Side-chain changes in a nanobody directed at an Erysiphe serine hydrolase domain-containing protein

A proline, flanked by alanine and glycine in a surface loop, marked the site on the target, a serine hydrolase domain-containing protein from Erysiphe. All structures and binding effects described here came from computation, and none was measured.

Target sequence: MANQAILPRIAMFHGGGSTPQIFETQCKALHQHLSSKFEFVYFGAPFESAPGAGVLPFFTFEEWGPYLNWYMKDDNGEEYPDGTAGNYDDEEGIERVLRMMRDTGPGGKWVGCLGFSQGTRLVGGLLKWQQLRRDKNVVTEENVDLQFGVLCMGAGQPMTSTVPESASIYSFSLS

Starting nanobody (VHH) sequence: EVQLVESGGGLVQAGGSLRLSCVASGIILEDDQMAWYRQPPGNERDWVATIYEDYTEYADSVKGRFTVSRDNAKNTLYLQMNSLEPEDTATYYCWDEENEIWGQGTLVTVSS

This is the structural model for those sequences.
């Protein structure tokens, strides 16, 4: 097809205790309405967990597992705000999410993101990351230009960053 | 106030069995999705088993050896642990998905 249009992309973030495949299945109606206008890319969280609310009994572990979570727990059972497991050698908050988007490869510009439940915290984190850099006139990722975020049934704080030099550079952009 | 209190941990030899209990107060345990997690010494808290209504799911590492159940009249969640291995040594936690609360944990030590 000599004239295939490259569709703008929307990053899709599942809830805790779910998977990108479960979330894609749950979003079938959205695809029927919008797939000619956007490419929807479903990202999987890095940590295994219990199934989340609404997953059982429809999405069994044998068929759909392991279930995935964006946040690990510390020794007190509390989340690390950047989504790591408290081991800063491996995972890096919102910069990890941006790396996952970049690693998807060439394609349309990232124009939006959508999250369900825990996944809304990634949406909030990406929008905050982008707004802070725009407010300071700092160059952002060329292919990321988020125009909107959709937060479905979300609560909690936006995901933060643990990458000190990236956060430091953008945090020191005084206006 | 909502509370979850685990008990039944202890020292057991490899190949042995233990049954853990989690007594809930301030909630009706029957209505909620409940889970067991465990935290091996120096490690992250790992999912073990989940029960919701009559449905159960298990992590691969415990499937076939552990059984989650509950007694709604006693408002108590159970974890029956059979064929215990030293790798099962951990503090075991009860988790209520809807209320997002943990119990205090009960220590299980499996000696070789």
């Amino acid at each position: 097809m000599a004239n295939q249009a490259i569709l703008p992309r929307i990053a899709m973030f599942h809830g805790g205790g779910s998977t990108p495949q479960i979330f894609e299945t749950q979003c079938k109606a959205l695809h029927q309405h919008l797939s000619s206008k956007f490419e929807f890319v479903y990202f999987g969280a890095p940590f295994e967990s219990a199934p989340g609310a609404g997953v059982l009994p429809f999405f069994t572990f044998e068929e759909w597992g392991p279930y995935l979570n964006w946040y690990m727990k510390d020794d007190n059972g509390e989340e690390y705000p950047d989504g790591t497991a408290g081991n800063y050698d491996d995972e890096e908050g919102i910069e990890r999410v941006l790396r996952m988007m970049r690693d998807t490869g060439p394609g349309g510009k990232w124009v939006g993101c959508l999250g369900f439940s825990q996944g809304t915290r990634l949406v909030g984190g990406l929008l905050k990351w982008q707004q802070l850099r725009r407010d300071k006139n700092v160059v952002t990722e060329e292919n990321v230009d988020l125009q909107f975020g959709v937060l479905c049934m979300g609560a909690g704080q936006p995901m933060t960053s643990t990458v000190p030099e990236s956060a430091s550079i953008y945090s020191f952009s005084l206006s | 106030e909502v509370q979850l209190v685990e008990s039944g941990g202890g020292l057991v030899q490899a190949g042995g069995s233990l049954r853990l209990s989690c007594v809930a107060s301030g909630i009706i345990l029957e209505d909620d999705q409940m889970a067991w997690y465990r935290q091996p010494p120096g490690n992250e808290r790992d999912w073990v088993a989940t029960i919701y209504e009559d449905y159960t799911e298990y992590a691969d590492s415990v499937k076939g050896r552990f059984t989650v159940s509950r007694d709604n009249a006693k408002n108590t969640l159970y974890l029956q642990m059979n064929s215990l291995e030293p790798e099962d040594t951990a503090t075991y936690y009860c988790w209520d998905e809807e209320n997002e609360i943990w119990g205090q944990g009960t220590l299980v030590t499996v000696s070789s």

Numbering is sequential along each chain and follows no antibody scheme. Every change was made to the binder, in the running best of the time.

Design 1. T50I replaced a CDR2 threonine that lay against target P51. Placed in the starting design, it shifted predicted binding very unfavorably and was dropped. No reliable binding arrangement emerged. Isoleucine is larger and lacks the hydroxyl, so the loop may have required threonine's close fit or its polarity.

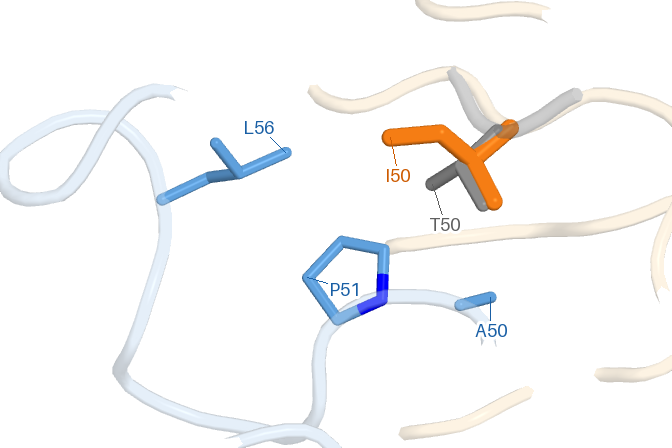
T50I beside target A50, P51 and L56, with the old side chain gray, the new one orange and target residues blue. The close-ups each come from a single predicted structure, whose polar contacts are dashed; the text follows the consensus of the predictions, so the two can differ.

Design 2. Y55I and E97Q replaced a CDR2 tyrosine resting on target P57 and a CDR3 glutamate that grazed target P51, G52 and A53. Predicted binding went up, and both changes entered the running best. I55 reached target L56 as well as P57, Q97 remained peripheral, and binder E57 gained contact and a hydrogen bond with target Y67. An aliphatic side chain plausibly suited the leucine-proline patch, although the two changes were not separated.

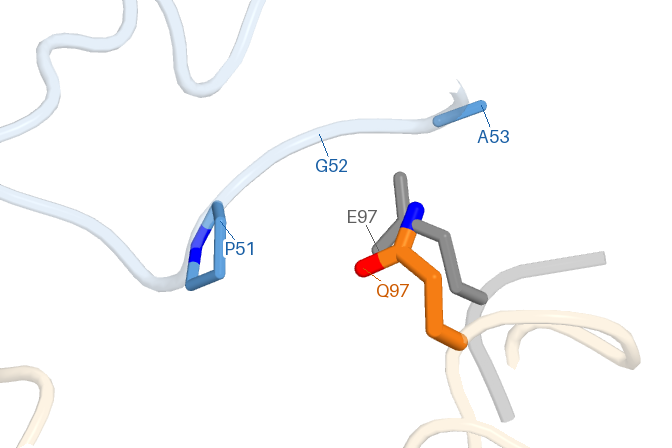
E97Q near target P51, G52 and A53.

Design 3. L29V shortened a CDR1 leucine that had no persistent contact with the target. The model indicated essentially unaltered binding, and the change was not kept. Valine also stayed clear of the target, which probably explained the indifference.

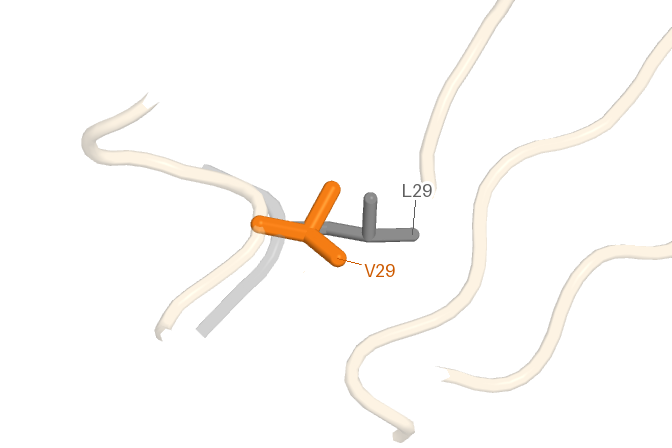
L29V, with no target residue near enough to be drawn.

Design 4. A35N enlarged a CDR1 alanine that only brushed target A50. It was predicted to be an improvement and was carried forward. N35 settled against target A50, while binder E57 lost its interactions with target Y67. The modestly longer side chain appeared to fill a gap beside the loop.

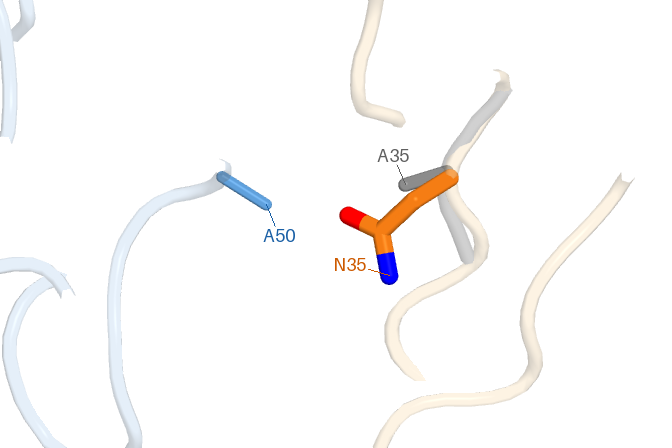
A35N next to target A50.

Design 5. N35M exchanged that asparagine, in contact with target A50, for methionine. The variant's modelled grip was far looser than before, and N35 stayed. The complex could not be placed with confidence. The space that admitted asparagine was perhaps too short for methionine, or unsuited to a nonpolar group.

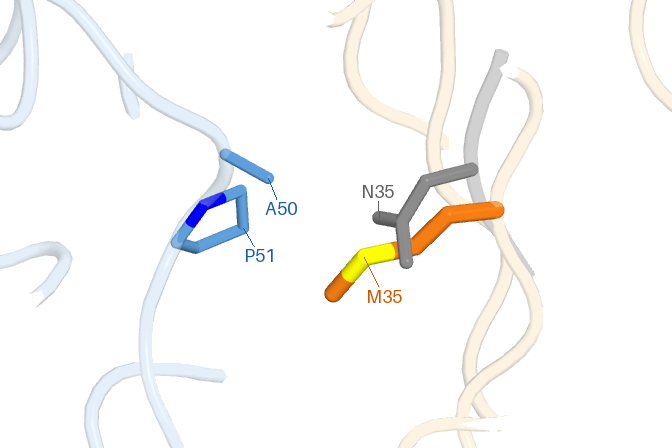
N35M with target A50 and P51.

Design 6. Y58N and A59W altered CDR2 residues that lightly touched target F61 and E48, respectively. The target was expected to be bound much worse than by the running best, and neither change was kept. N58 remained marginal and W59 hydrogen-bonded to target E48, but binder W47 traded its contact with target E48 for one with Y67. The bulky new indole may have displaced W47, at a cost the hydrogen bond did not repay.

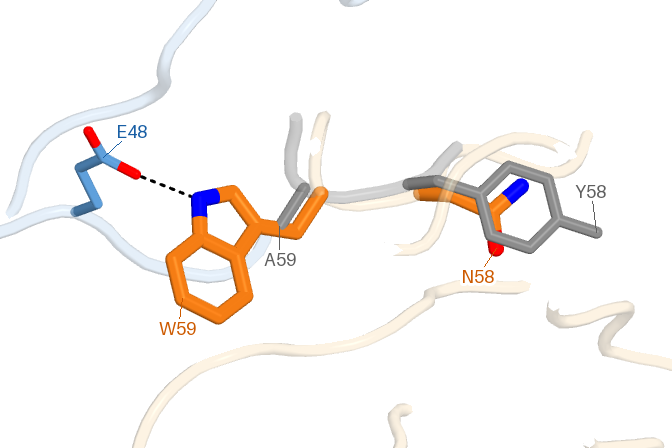
A59W and Y58N, shown with target E48.

Design 7. E57Y replaced a CDR2 glutamate that contacted target L56 and F61 and hydrogen-bonded to the F61 backbone. It shifted computed binding sharply for the worse and was discarded. Y57 kept both contacts without the bond. Despite gains at binder Q33, Q39 and R45, binder Y37 lost its hydrogen bond to the target A50 backbone, and binder W47 and I55 lost target P51 and L56, respectively. The large ring probably unseated the loop.

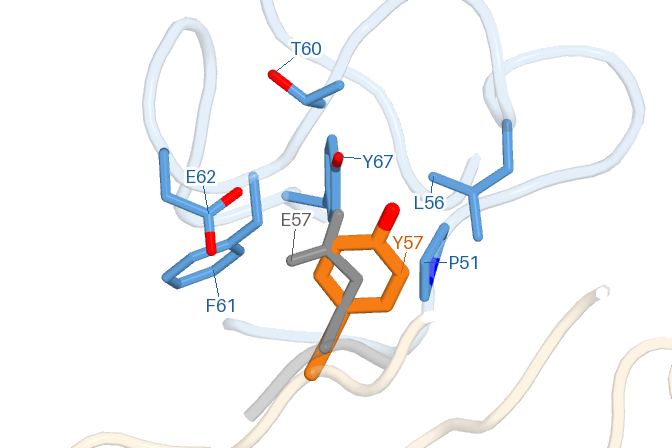
E57Y among target P51, L56, F61 and Y67.

Design 8. M34I and E57V replaced a CDR1 methionine without lasting target contact and the same glutamate beside target L56 and F61. Predicted binding rose, and both changes joined the running best. I34 stayed off the target, while V57 lay against target P51 and F61. Binder Y37 and R45 gained target K73 and N76, respectively, and binder D60 left target F61. A compact hydrophobic group seemed to fit where tyrosine had not, making the backbone bond dispensable, although I34 may have contributed indirectly.

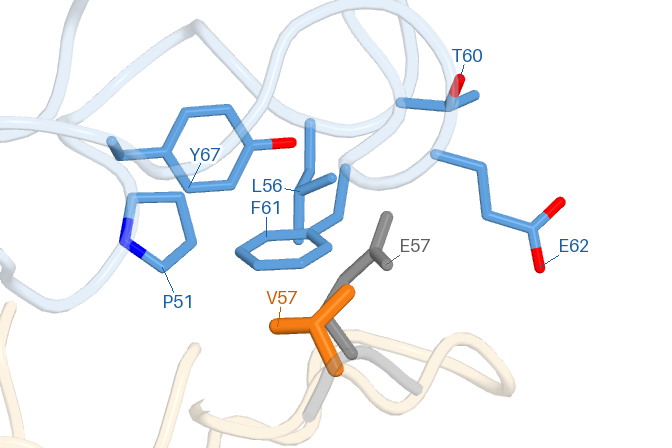
E57V among target P51, L56, F61 and Y67.

Design 9. T50S and Y52N trimmed CDR2 residues that sat against target P51 and L56, respectively. The prediction was for severely impaired binding, and the running best stood. No dependable complex was obtained. Both changes removed nonpolar surface facing the loop, and either could have been responsible.

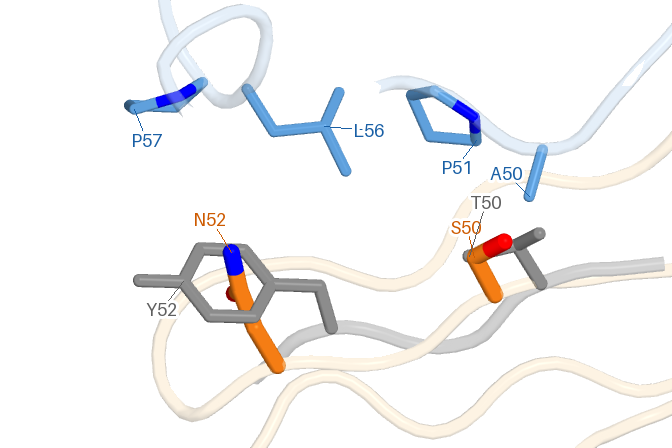
T50S and Y52N with target A50, P51, L56 and P57.

Design 10. T50R and Y58L replaced the threonine against target P51 and the tyrosine at the fringe of target F61. The pair was computed to be a major setback and was set aside. The binder's position was again uncertain. A long, charged arginine would be hard to accommodate against proline, though its effect was not isolated.

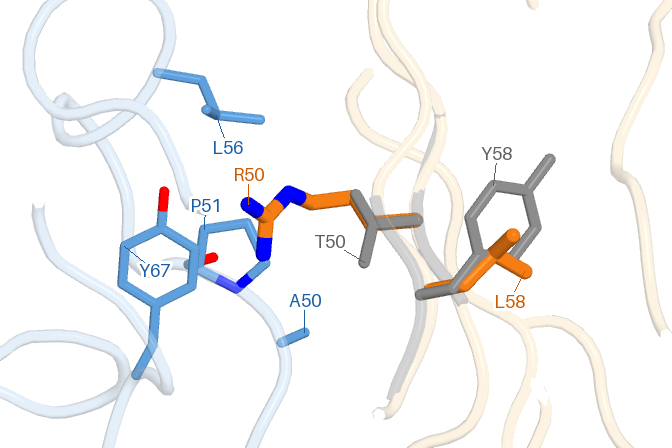
T50R and Y58L laid onto the earlier design's pose, with target A50, P51, L56 and Y67.

Design 11. N35S and I55D changed the residues covering target A50 and the target L56-P57 patch, respectively. The predicted hold on the target was much looser, so neither was retained. S35 only skimmed target A50, and D55 kept just a faint contact with target P57. Binder Y37 and R45 also lost target K73 and N76. Serine probably reopened the gap, while aspartate brought charge to a hydrophobic surface.

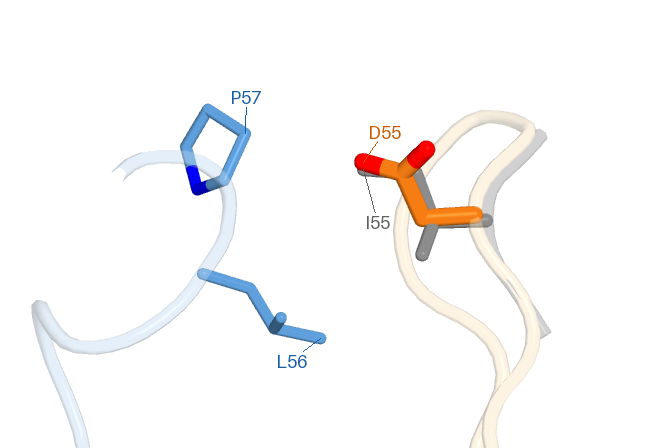
I55D beside target L56 and P57.

Design 12. Q33P and Y52G removed a CDR1 glutamine hydrogen-bonded to the target P51 backbone and the tyrosine against target L56. The target was predicted to be bound far less well than by the running best, which was retained. Neither new residue held a contact, and binder N35 lost target A50. Proline cannot donate a hydrogen bond and glycine has no side chain, so both plausibly contributed.

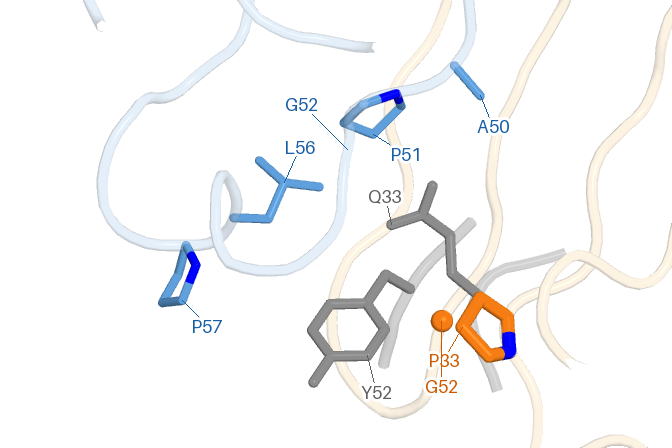
Q33P and Y52G with target A50, P51, G52, L56 and P57.

Design 13. Y58G stripped away the ring that had grazed target F61. It left modelled binding about where it was and was not adopted. G58 remained at the edge of target F61. The ring evidently mattered little, suggesting that A59W and T50R were the likelier liabilities in designs 6 and 10.

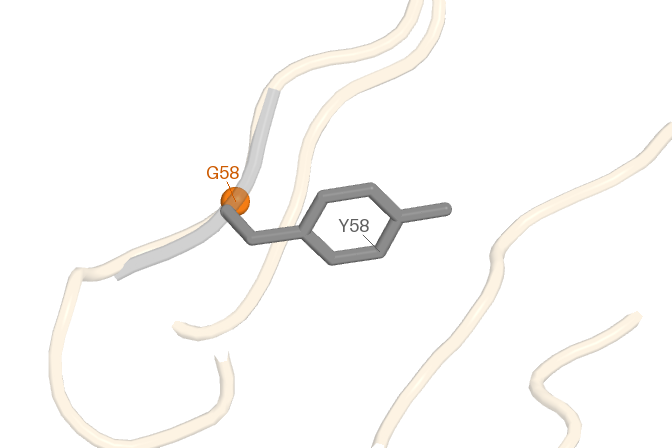
Y58G, with no target residue within drawing range.

Design 14. Q33W replaced the glutamine that bonded to the target P51 backbone. Predicted binding fell steeply, and Q33 stayed. W33 covered target P51, G52 and A53 without that bond, and binder V57 and D60 gained target L56 and F61, respectively. However, binder N35 and Y37 lost their packing with target A50, and binder Y52 lost target L56. The indole apparently pushed the loop out of its seat.

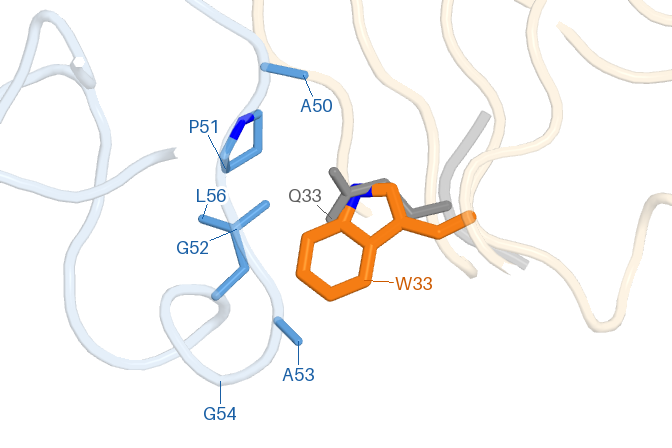
Q33W near target A50, P51, G52, A53 and L56.

Design 15. I55L and Y58W replaced the isoleucine spanning target L56 and P57 and the tyrosine bordering target F61. The model returned impaired binding, and the pair was dropped. L55 contacted only target P57, and W58 remained peripheral. Isoleucine's branching may have been what reached target L56, though a cost from tryptophan could not be excluded.

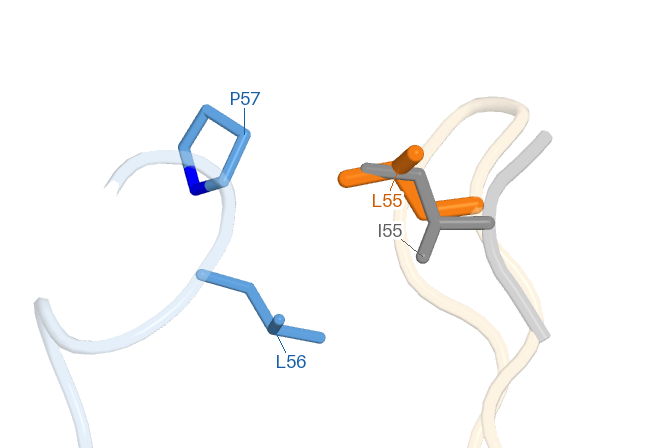
I55L beside target L56 and P57.

The best overall was design 8, carrying M34I, A35N, Y55I, E57V and E97Q. It was predicted to bind far better than the starting design, with a confidently modelled interface.

Final sequence: EVQLVESGGGLVQAGGSLRLSCVASGIILEDDQINWYRQPPGNERDWVATIYEDITVYADSVKGRFTVSRDNAKNTLYLQMNSLEPEDTATYYCWDQENEIWGQGTLVTVSS

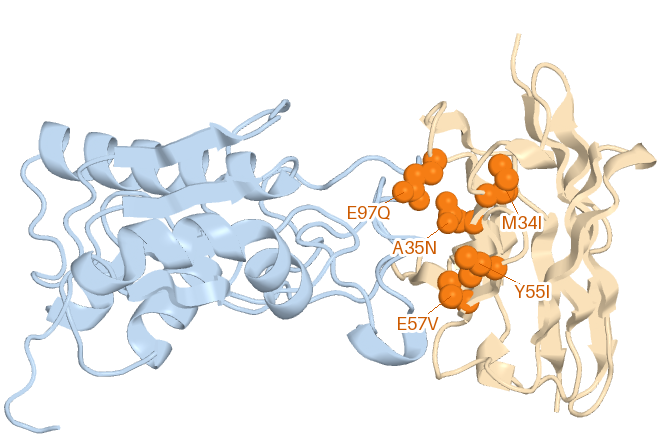
The final complex, with the target pale blue, the binder pale orange and side chains that differ from the start as orange spheres.

The predictions favor a close, uncrowded fit around target A50 and P51: binder N35 against the alanine, T50 against the proline, and Q33 and Q97 hydrogen-bonded to the proline backbone. Target L56, P57 and F61 appear to suit hydrophobic partners, namely an aromatic at binder position 52 and compact, branched side chains at 55 and 57.

The binder's framework, never varied, supplied much of the remaining modelled interface. Its Y37 bonded to the target A50 backbone, and its W47 lay along target E48 to A50 and F61. Binder Q39, E44, R45 and W102, with W95 of CDR3, engaged the target loop from M72 to A85.

The predictions disfavor replacing binder T50 and adding bulk at 33, 35 or 57. Less certainly, because these changes came in pairs, they disfavor shrinking 52, placing charge at 55 or putting tryptophan at 59. Binder positions 29 and 58 each accepted a smaller residue with little predicted effect.